The binder covers a largely helical face of a stress-response A/B barrel domain-containing protein. This surface runs from the acidic E73 and D76, past A77, L79, V80, P82 and the polar Q85, to a hydrophobic patch formed by V88, L91 and the loop residue L95.

Target sequence: MSANLSASLRHVVLFAFKDAAGADEIDAIASDFATLKNAIPAVAGFEWGTNVSPEGLNQGFTHCFTLSFRSVEDRDAYLVHPEHQRFVSTLGGLLEKSLVIDYWAQEE

Starting binder, a nanobody (VHH): QVQLVETGGGLVQPGGSLRLSCAASGFPVRILYSGWARQVPGKGLEWVSYIKEDGSIYYQDSVKGRFTISRDNAKSTVYLQMNSLKPEDTAVYYCATLSLFEDLPFPTASWGQGTQVTVSS

The two are predicted to dock like this:
Amino acid sequence: MSANLSASLRHVVLFAFKDAAGADEIDAIASDFATLKNAIPAVAGFEWGTNVSPEGLNQGFTHCFTLSFRSVEDRDAYLVHPEHQRFVSTLGGLLEKSLVIDYWAQEE
Amino acid sequence: QVQLVETGGGLVQPGGSLRLSCAASGFPVRILYSGWARQVPGKGLEWVSYIKEDGSIYYQDSVKGRFTISRDNAKSTVYLQMNSLKPEDTAVYYCATLSLFEDLPFPTASWGQGTQVTVSS
Repeated sequence: MSANLSASLRHVVLFAFKDAAGADEIDAIASDFATLKNAIPAVAGFEWGTNVSPEGLNQGFTHCFTLSFRSVEDRDAYLVHPEHQRFVSTLGGLLEKSLVIDYWAQEE
Repeated sequence: QVQLVETGGGLVQPGGSLRLSCAASGFPVRILYSGWARQVPGKGLEWVSYIKEDGSIYYQDSVKGRFTISRDNAKSTVYLQMNSLKPEDTAVYYCATLSLFEDLPFPTASWGQGTQVTVSS
């Protein structure tokens, strides 16, 4: 058994922004989201990026944020954490839609 | 929105018991999670126990067998019975819910004001 068992629960969040959302506001949201990994101990991993797929199949989603957790309990602690809820409150009016998928990462 | 009011904290000796209550008001479409988190001095916020929408219950390992969460839907109240209390249970305990509201695009957490639990001889 490996002592380096990773945080294998993934919480993937995709954002599509309204046309009226300004580039500076969108950048601030991405930066603010990134701060949560340091503010919330339950977050074991965090990465994000913007769509660079040439296929045109992103359905309006431009930003993808992937968080990793060691357990369901840590993911649940993240969801209700005051810093996460503060972040969520800043999204109002700017998002057209979001898509959230949680899954256990599979080897291979 | 949901408002949460906690009662039942206090000072107790090791081995003692306390019962926390959390009365909720508001009109969510669905309550996804309800339960208790705590802020231990020198540590971050951690879940203690919660009840999911489907009725399944979580307990943190350190409280399993000593704490019991329950819910009275008629009174919109969640309880945490804390038995065999230890000094390491000393914390501010917060009632928390995660709920869906008709007019909001994301689940919204609600937090109580917090109630201090101190276990000391």

Each chain is numbered sequentially, without an antibody numbering scheme. At the outset, the binder's Y33, W47, Y50 and Y58 meet the acidic end, framework residues L45 and W111 lie against the target's P82, and CDR3 reaches from the middle of the site to the hydrophobic patch.

All structures are computed, and every change in binding reflects how a structure prediction model rates that variant's interface, with nothing measured. Each round makes a mutation in the incumbent, the best design up to that point, and is judged against it.

## Round 1: A109->L

Under A109->L, predicted affinity for the target holds steady. In CDR3, A109 rests against the target's V80 and Q85 and hydrogen-bonds to Q85 through its backbone. Leucine keeps only the packing with Q85, while binder residues Y58 and L98 lose their contacts. The contacts do not explain why these losses cost so little. The incumbent is unchanged.

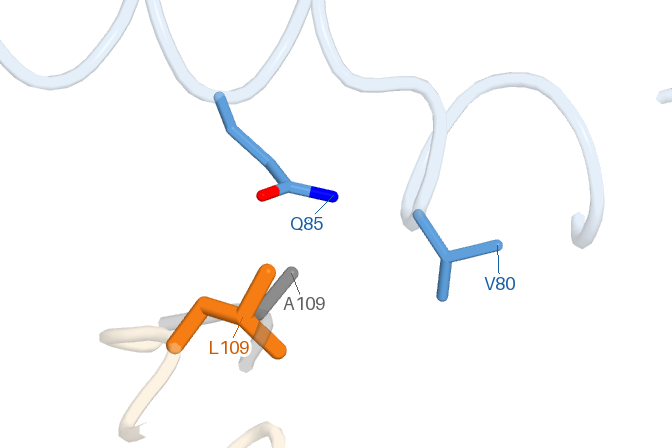
A109->L beside target V80 and Q85, with the old side chain in gray, the new one in orange and target residues in blue. The close-ups each come from a single predicted structure, whose polar contacts are dashed; the text goes by what most predictions agree on, which may be fewer bonds.

## Round 2: A109->G

After A109->G, the binder is predicted to hold the target more loosely than the incumbent does. The variant cannot be placed reliably, so its contacts are unknown. Glycine removes the methyl group facing the target's V80 and Q85 and may loosen the backbone that bonds to Q85. Alanine stays.

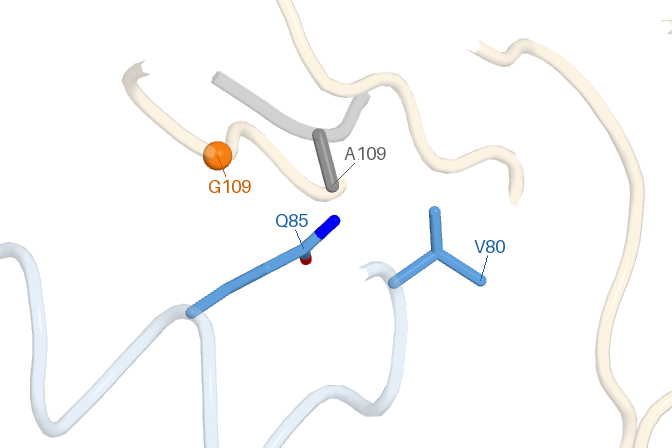
A109->G with target V80 and Q85.

## Round 3: Y50->R

Introduced into the incumbent, Y50->R produces a large loss in predicted binding. Y50, in CDR2, lies against the target's D76 and hydrogen-bonds to it. Arginine might seem a natural partner for aspartate, but the model finds no dependable arrangement of the complex. The ring's shape and hydroxyl position probably matter more here than an opposite charge, and tyrosine is retained.

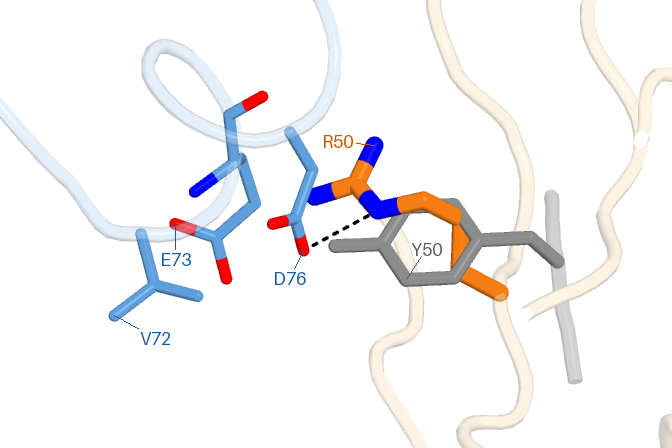
Y50->R near target V72, E73 and D76.

## Round 4: F106->R

Under F106->R, computed affinity goes down. F106 is the CDR3 residue that covers the target's V88, L91 and L95. The variant's placement is uncertain, but these aliphatic side chains offer a charged group nothing to replace the water it would shed on burial. The mutation is dropped.

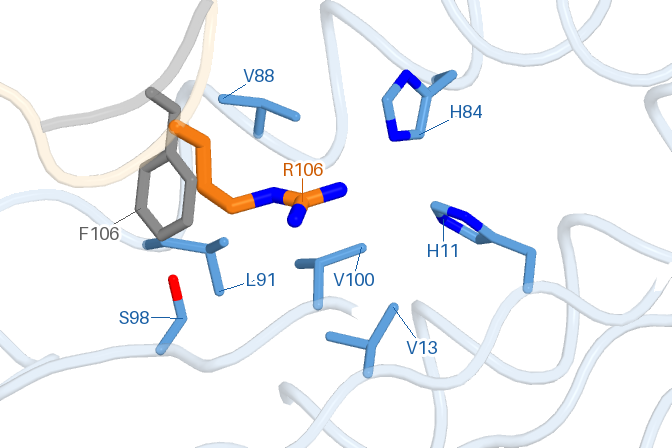
F106->R among target residues including V88, L91 and S98.

## Round 5: Y58->K

After Y58->K, the modelled grip on the target is weaker than the incumbent's. Y58, in CDR2, leans against the target's E73. Lysine could in principle form a salt bridge there, yet no trustworthy structure emerges to show one. A broad ring may support this edge of the interface better than a flexible charged chain, and Y58 remains.

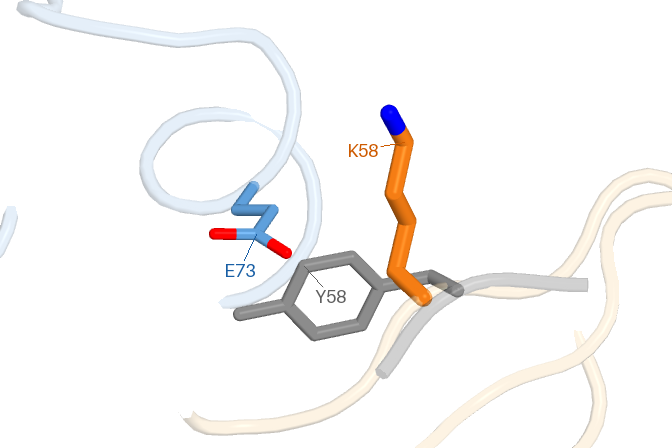
Y58->K next to target E73.

## Round 6: Y33->W

Placed in the incumbent, Y33->W produces a predicted loss in binding. Y33, in CDR1, both contacts and hydrogen-bonds to the target's D76. With tryptophan the binding geometry is unresolved. The larger double ring may fit poorly against the helix, and it is not adopted.

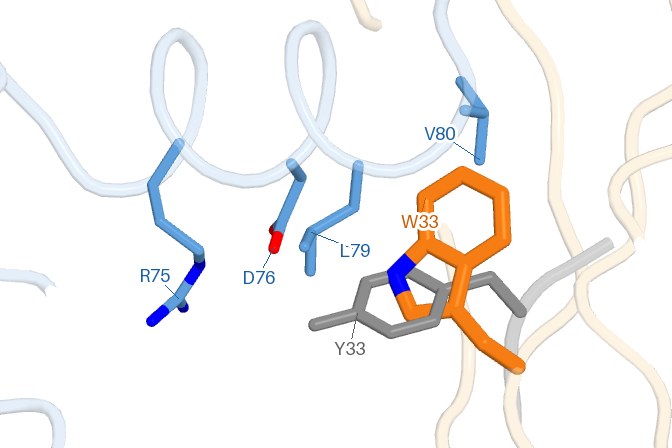
Y33->W facing target R75, D76, L79 and V80.

## Round 7: A109->V

Under A109->V, affinity is expected to stay about level. Valine preserves alanine's contacts with the target's V80 and Q85, including the backbone hydrogen bond. Elsewhere, binder F106 picks up target F15, while binder L98 lets go of target L79. These shifts may offset one another, and the incumbent keeps alanine.

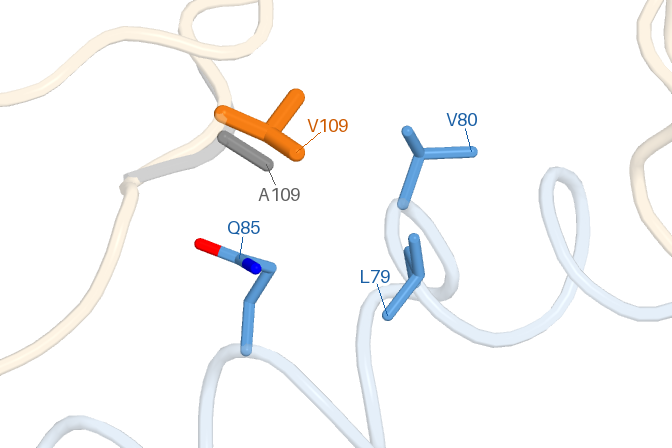
A109->V with target L79, V80 and Q85.

## Round 8: T108->R

After T108->R, the binder is predicted to hold the target more tightly than the incumbent does. T108, in CDR3, only grazes the target's Q85. Arginine extends that light contact to V88 and S89, and binder F106 gains target F15. A long side chain may suit this rim position because it can lie along the helix with its charge in solvent, although no new hydrogen bond or salt bridge appears. The variant becomes the incumbent.

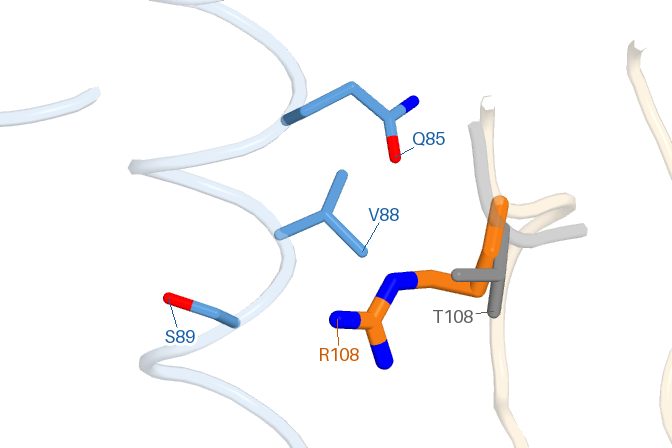
T108->R alongside target Q85, V88 and S89.

## Round 9: F106->A

Introduced into the new incumbent, F106->A lowers predicted binding. The phenyl ring now spans the target's F15, V88, L91, L95 and S98, whereas alanine reaches only V88. Since alanine brings no charge, the result suggests that the position needs hydrophobic bulk to cover the patch. F106 is kept.

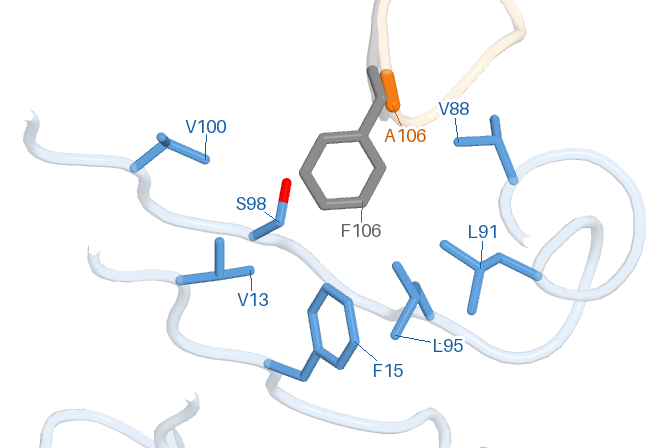
F106->A amid target residues including F15, V88, L91, L95 and S98.

## Round 10: T97->A

Under T97->A, predicted affinity goes up. At the base of CDR3, threonine and alanine alike only brush the target's V80. The changes lie elsewhere: framework residue W47 gains packing with the target's E73 and a hydrogen bond to its backbone, while binder F106 loses target F15. The benefit is probably indirect, with the smaller side chain letting the binder settle differently against the helix. A97 joins R108 in the incumbent.

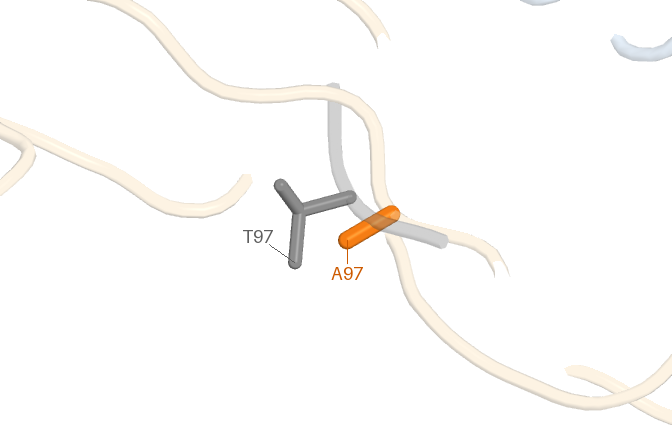
T97->A, with no target residue close enough to be drawn.

## Round 11: Y33->W

After Y33->W in this updated background, the computed hold on the target is far looser than the incumbent's. Y33 here lies against the target's D76 and V80 and hydrogen-bonds to the D76 backbone. Tryptophan keeps the packing but not the bond. Binder F106 regains target F15, but W47 loses both its bond and its packing with target E73. The extra bulk plausibly displaces this end of the interface, consistent with round 6, and the mutation is again set aside.

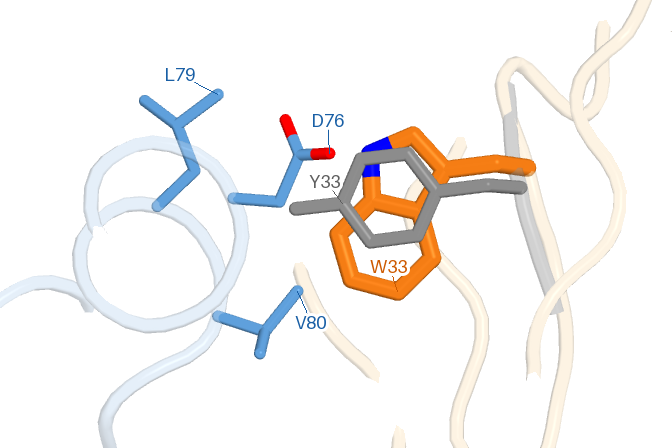
Y33->W against target D76, L79 and V80.

## Round 12: L98->W

Made in the incumbent, L98->W produces a steep loss in predicted binding. The binder's L98, in CDR3, nestles against the target's L79 and V80 in the middle of the site. The tryptophan variant gives no reliable complex. Both side chains are hydrophobic, so size and shape are the likely difficulty, and leucine stays.

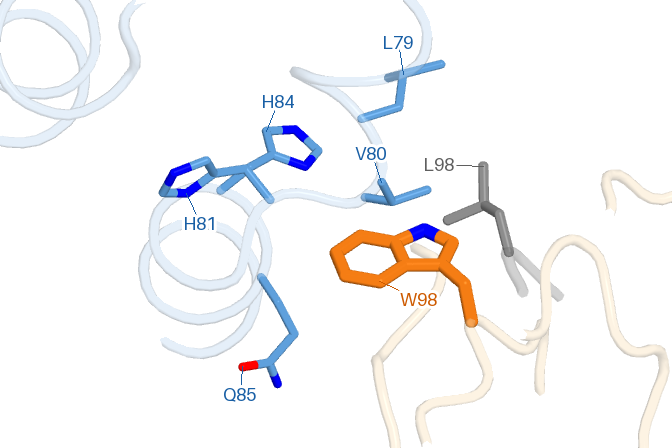
L98->W near target L79, V80, H81, H84 and Q85.

## Round 13: F106->K

Under F106->K, modelled affinity falls sharply. The ring that covers the target's V88, L91, L95 and S98 gives way to a slender charged chain, and the model cannot dock the variant with confidence. Together with the arginine and alanine results, this points to a need for a large nonpolar side chain. The incumbent stands.

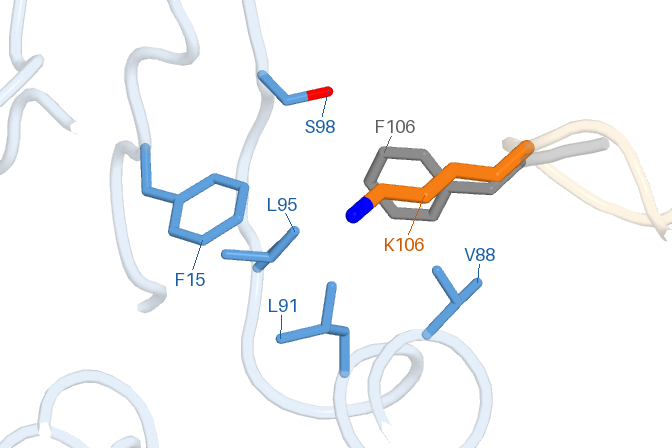
F106->K, laid onto the earlier design's pose, with target F15, V88, L91, L95 and S98.

## Round 14: P107->E

After P107->E, the binder is expected to hold the target much more loosely than the incumbent does. P107 makes only glancing contact with the target's Q85, and the variant's position is indeterminate, so contacts say little about the loss. Proline may fix the CDR3 conformation that presents the neighbouring F106, or the added negative charge may be unwelcome. P107 is retained.

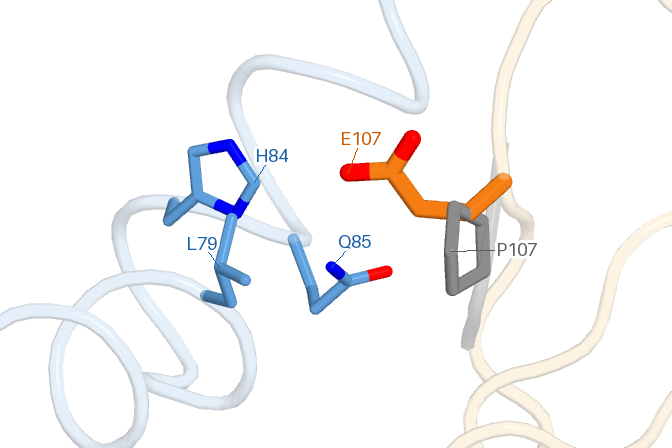
P107->E near target L79, H84 and Q85.

## Round 15: A109->V

Introduced into the present incumbent, A109->V produces a large predicted loss in binding. Valine again keeps the packing with the target's V80 and Q85 and the backbone bond to Q85. Binder F106 gains target F15, and R108 settles against target V88. However, binder Y33 leaves V80 and moves its bond from the D76 backbone to the side chain, while W47 loses its bond to the E73 backbone.

The same mutation was neutral in round 7, before R108 and A97 were present. The adjusted fit may leave less room for a branched side chain, though neither earlier change can be singled out. Alanine remains.

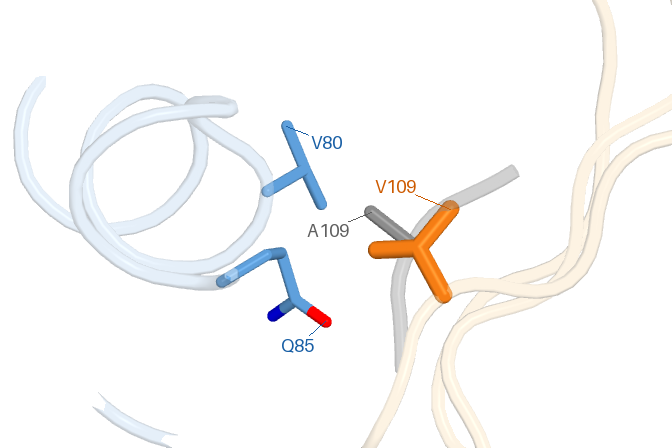
A109->V beside target V80 and Q85.

## Round 16: R108->K

Under R108->K, predicted affinity drops markedly despite the conserved charge. Arginine skims the target's Q85 and V88, but lysine only Q85. Binder L45 and W111 regain contact with target P82, Y33 shifts its bond from the D76 backbone to the side chain, and W47 loses its hold on E73. Positive charge alone therefore seems insufficient, and arginine's reach and flat guanidinium group may help set the binder's orientation. R108 is kept.

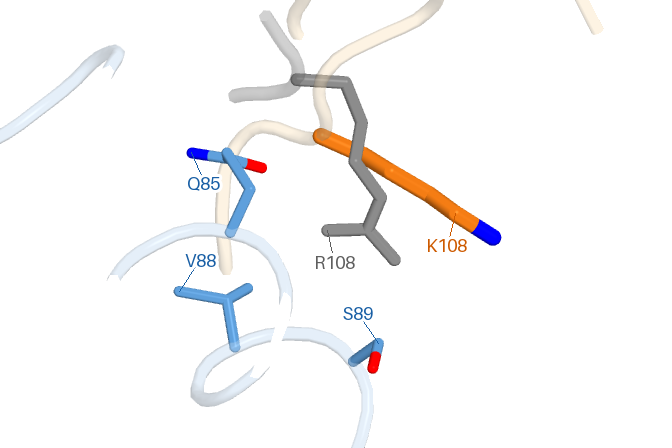
R108->K alongside target Q85, V88 and S89.

## Round 17: Y33->F

After Y33->F, the binder is predicted to grip the target more tightly than the incumbent does. Phenylalanine keeps the packing with the target's D76 and V80 and gives up the hydrogen bond to the D76 backbone. That bond evidently is dispensable in the model, which suggests that tryptophan suffered from its size. A partly buried hydroxyl may cost more in lost hydration than its bond returns, though the contacts alone do not explain the gain. F33 is carried forward.

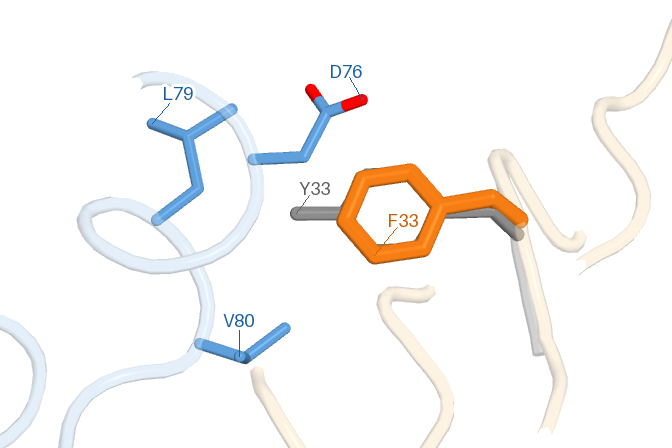
Y33->F against target D76, L79 and V80.

## The resulting design

The best design overall carries Y33->F/T97->A/T108->R. Its predicted binding is far better than that of the starting nanobody, and its interface is modelled with confidence.

Final sequence: QVQLVETGGGLVQPGGSLRLSCAASGFPVRILFSGWARQVPGKGLEWVSYIKEDGSIYYQDSVKGRFTISRDNAKSTVYLQMNSLKPEDTAVYYCAALSLFEDLPFPRASWGQGTQVTVSS

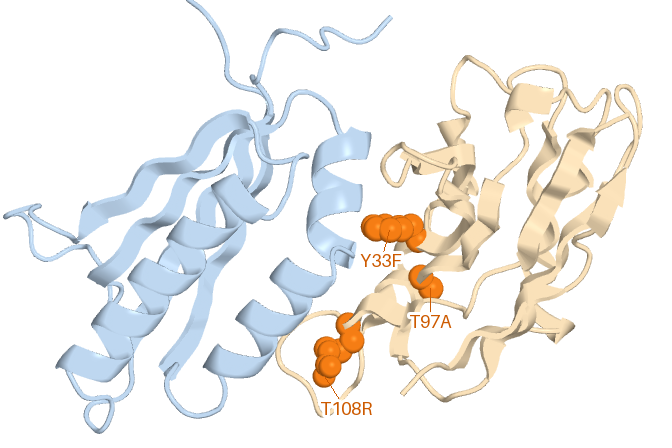
The whole final complex, with the target in pale blue, the binder in pale orange and side chains that differ from the start as orange spheres.

## What the target wants from a binder

At the acidic end, the predictions favor aromatic side chains. The binder's W47 lies across the target's E73, D76, A77 and V80 and bonds to the E73 backbone, Y50 bonds to D76, and Y58 covers E73. Position 33 does best with phenylalanine. Arginine at 50 and lysine at 58 are disfavored despite the nearby carboxylates.

In the middle, the target's V80 is a hub shared by the binder's F33, W47, L98, A109 and W111, the last bonding to its backbone. The predictions favor modest size here: leucine at 98, alanine at 97, and alanine at 109, whose backbone bonds to target Q85. Tryptophan at 33 or 98 and glycine at 109 are best avoided, as is valine at 109 once A97 and R108 are in place.

At the far end, the predictions favor a large hydrophobic side chain, F106, over the target's V88, L91, L95 and S98, with charge or truncation there penalized. Beside it they prefer proline to glutamate at 107, and arginine to either threonine or lysine at 108, even though both positions touch the target only lightly.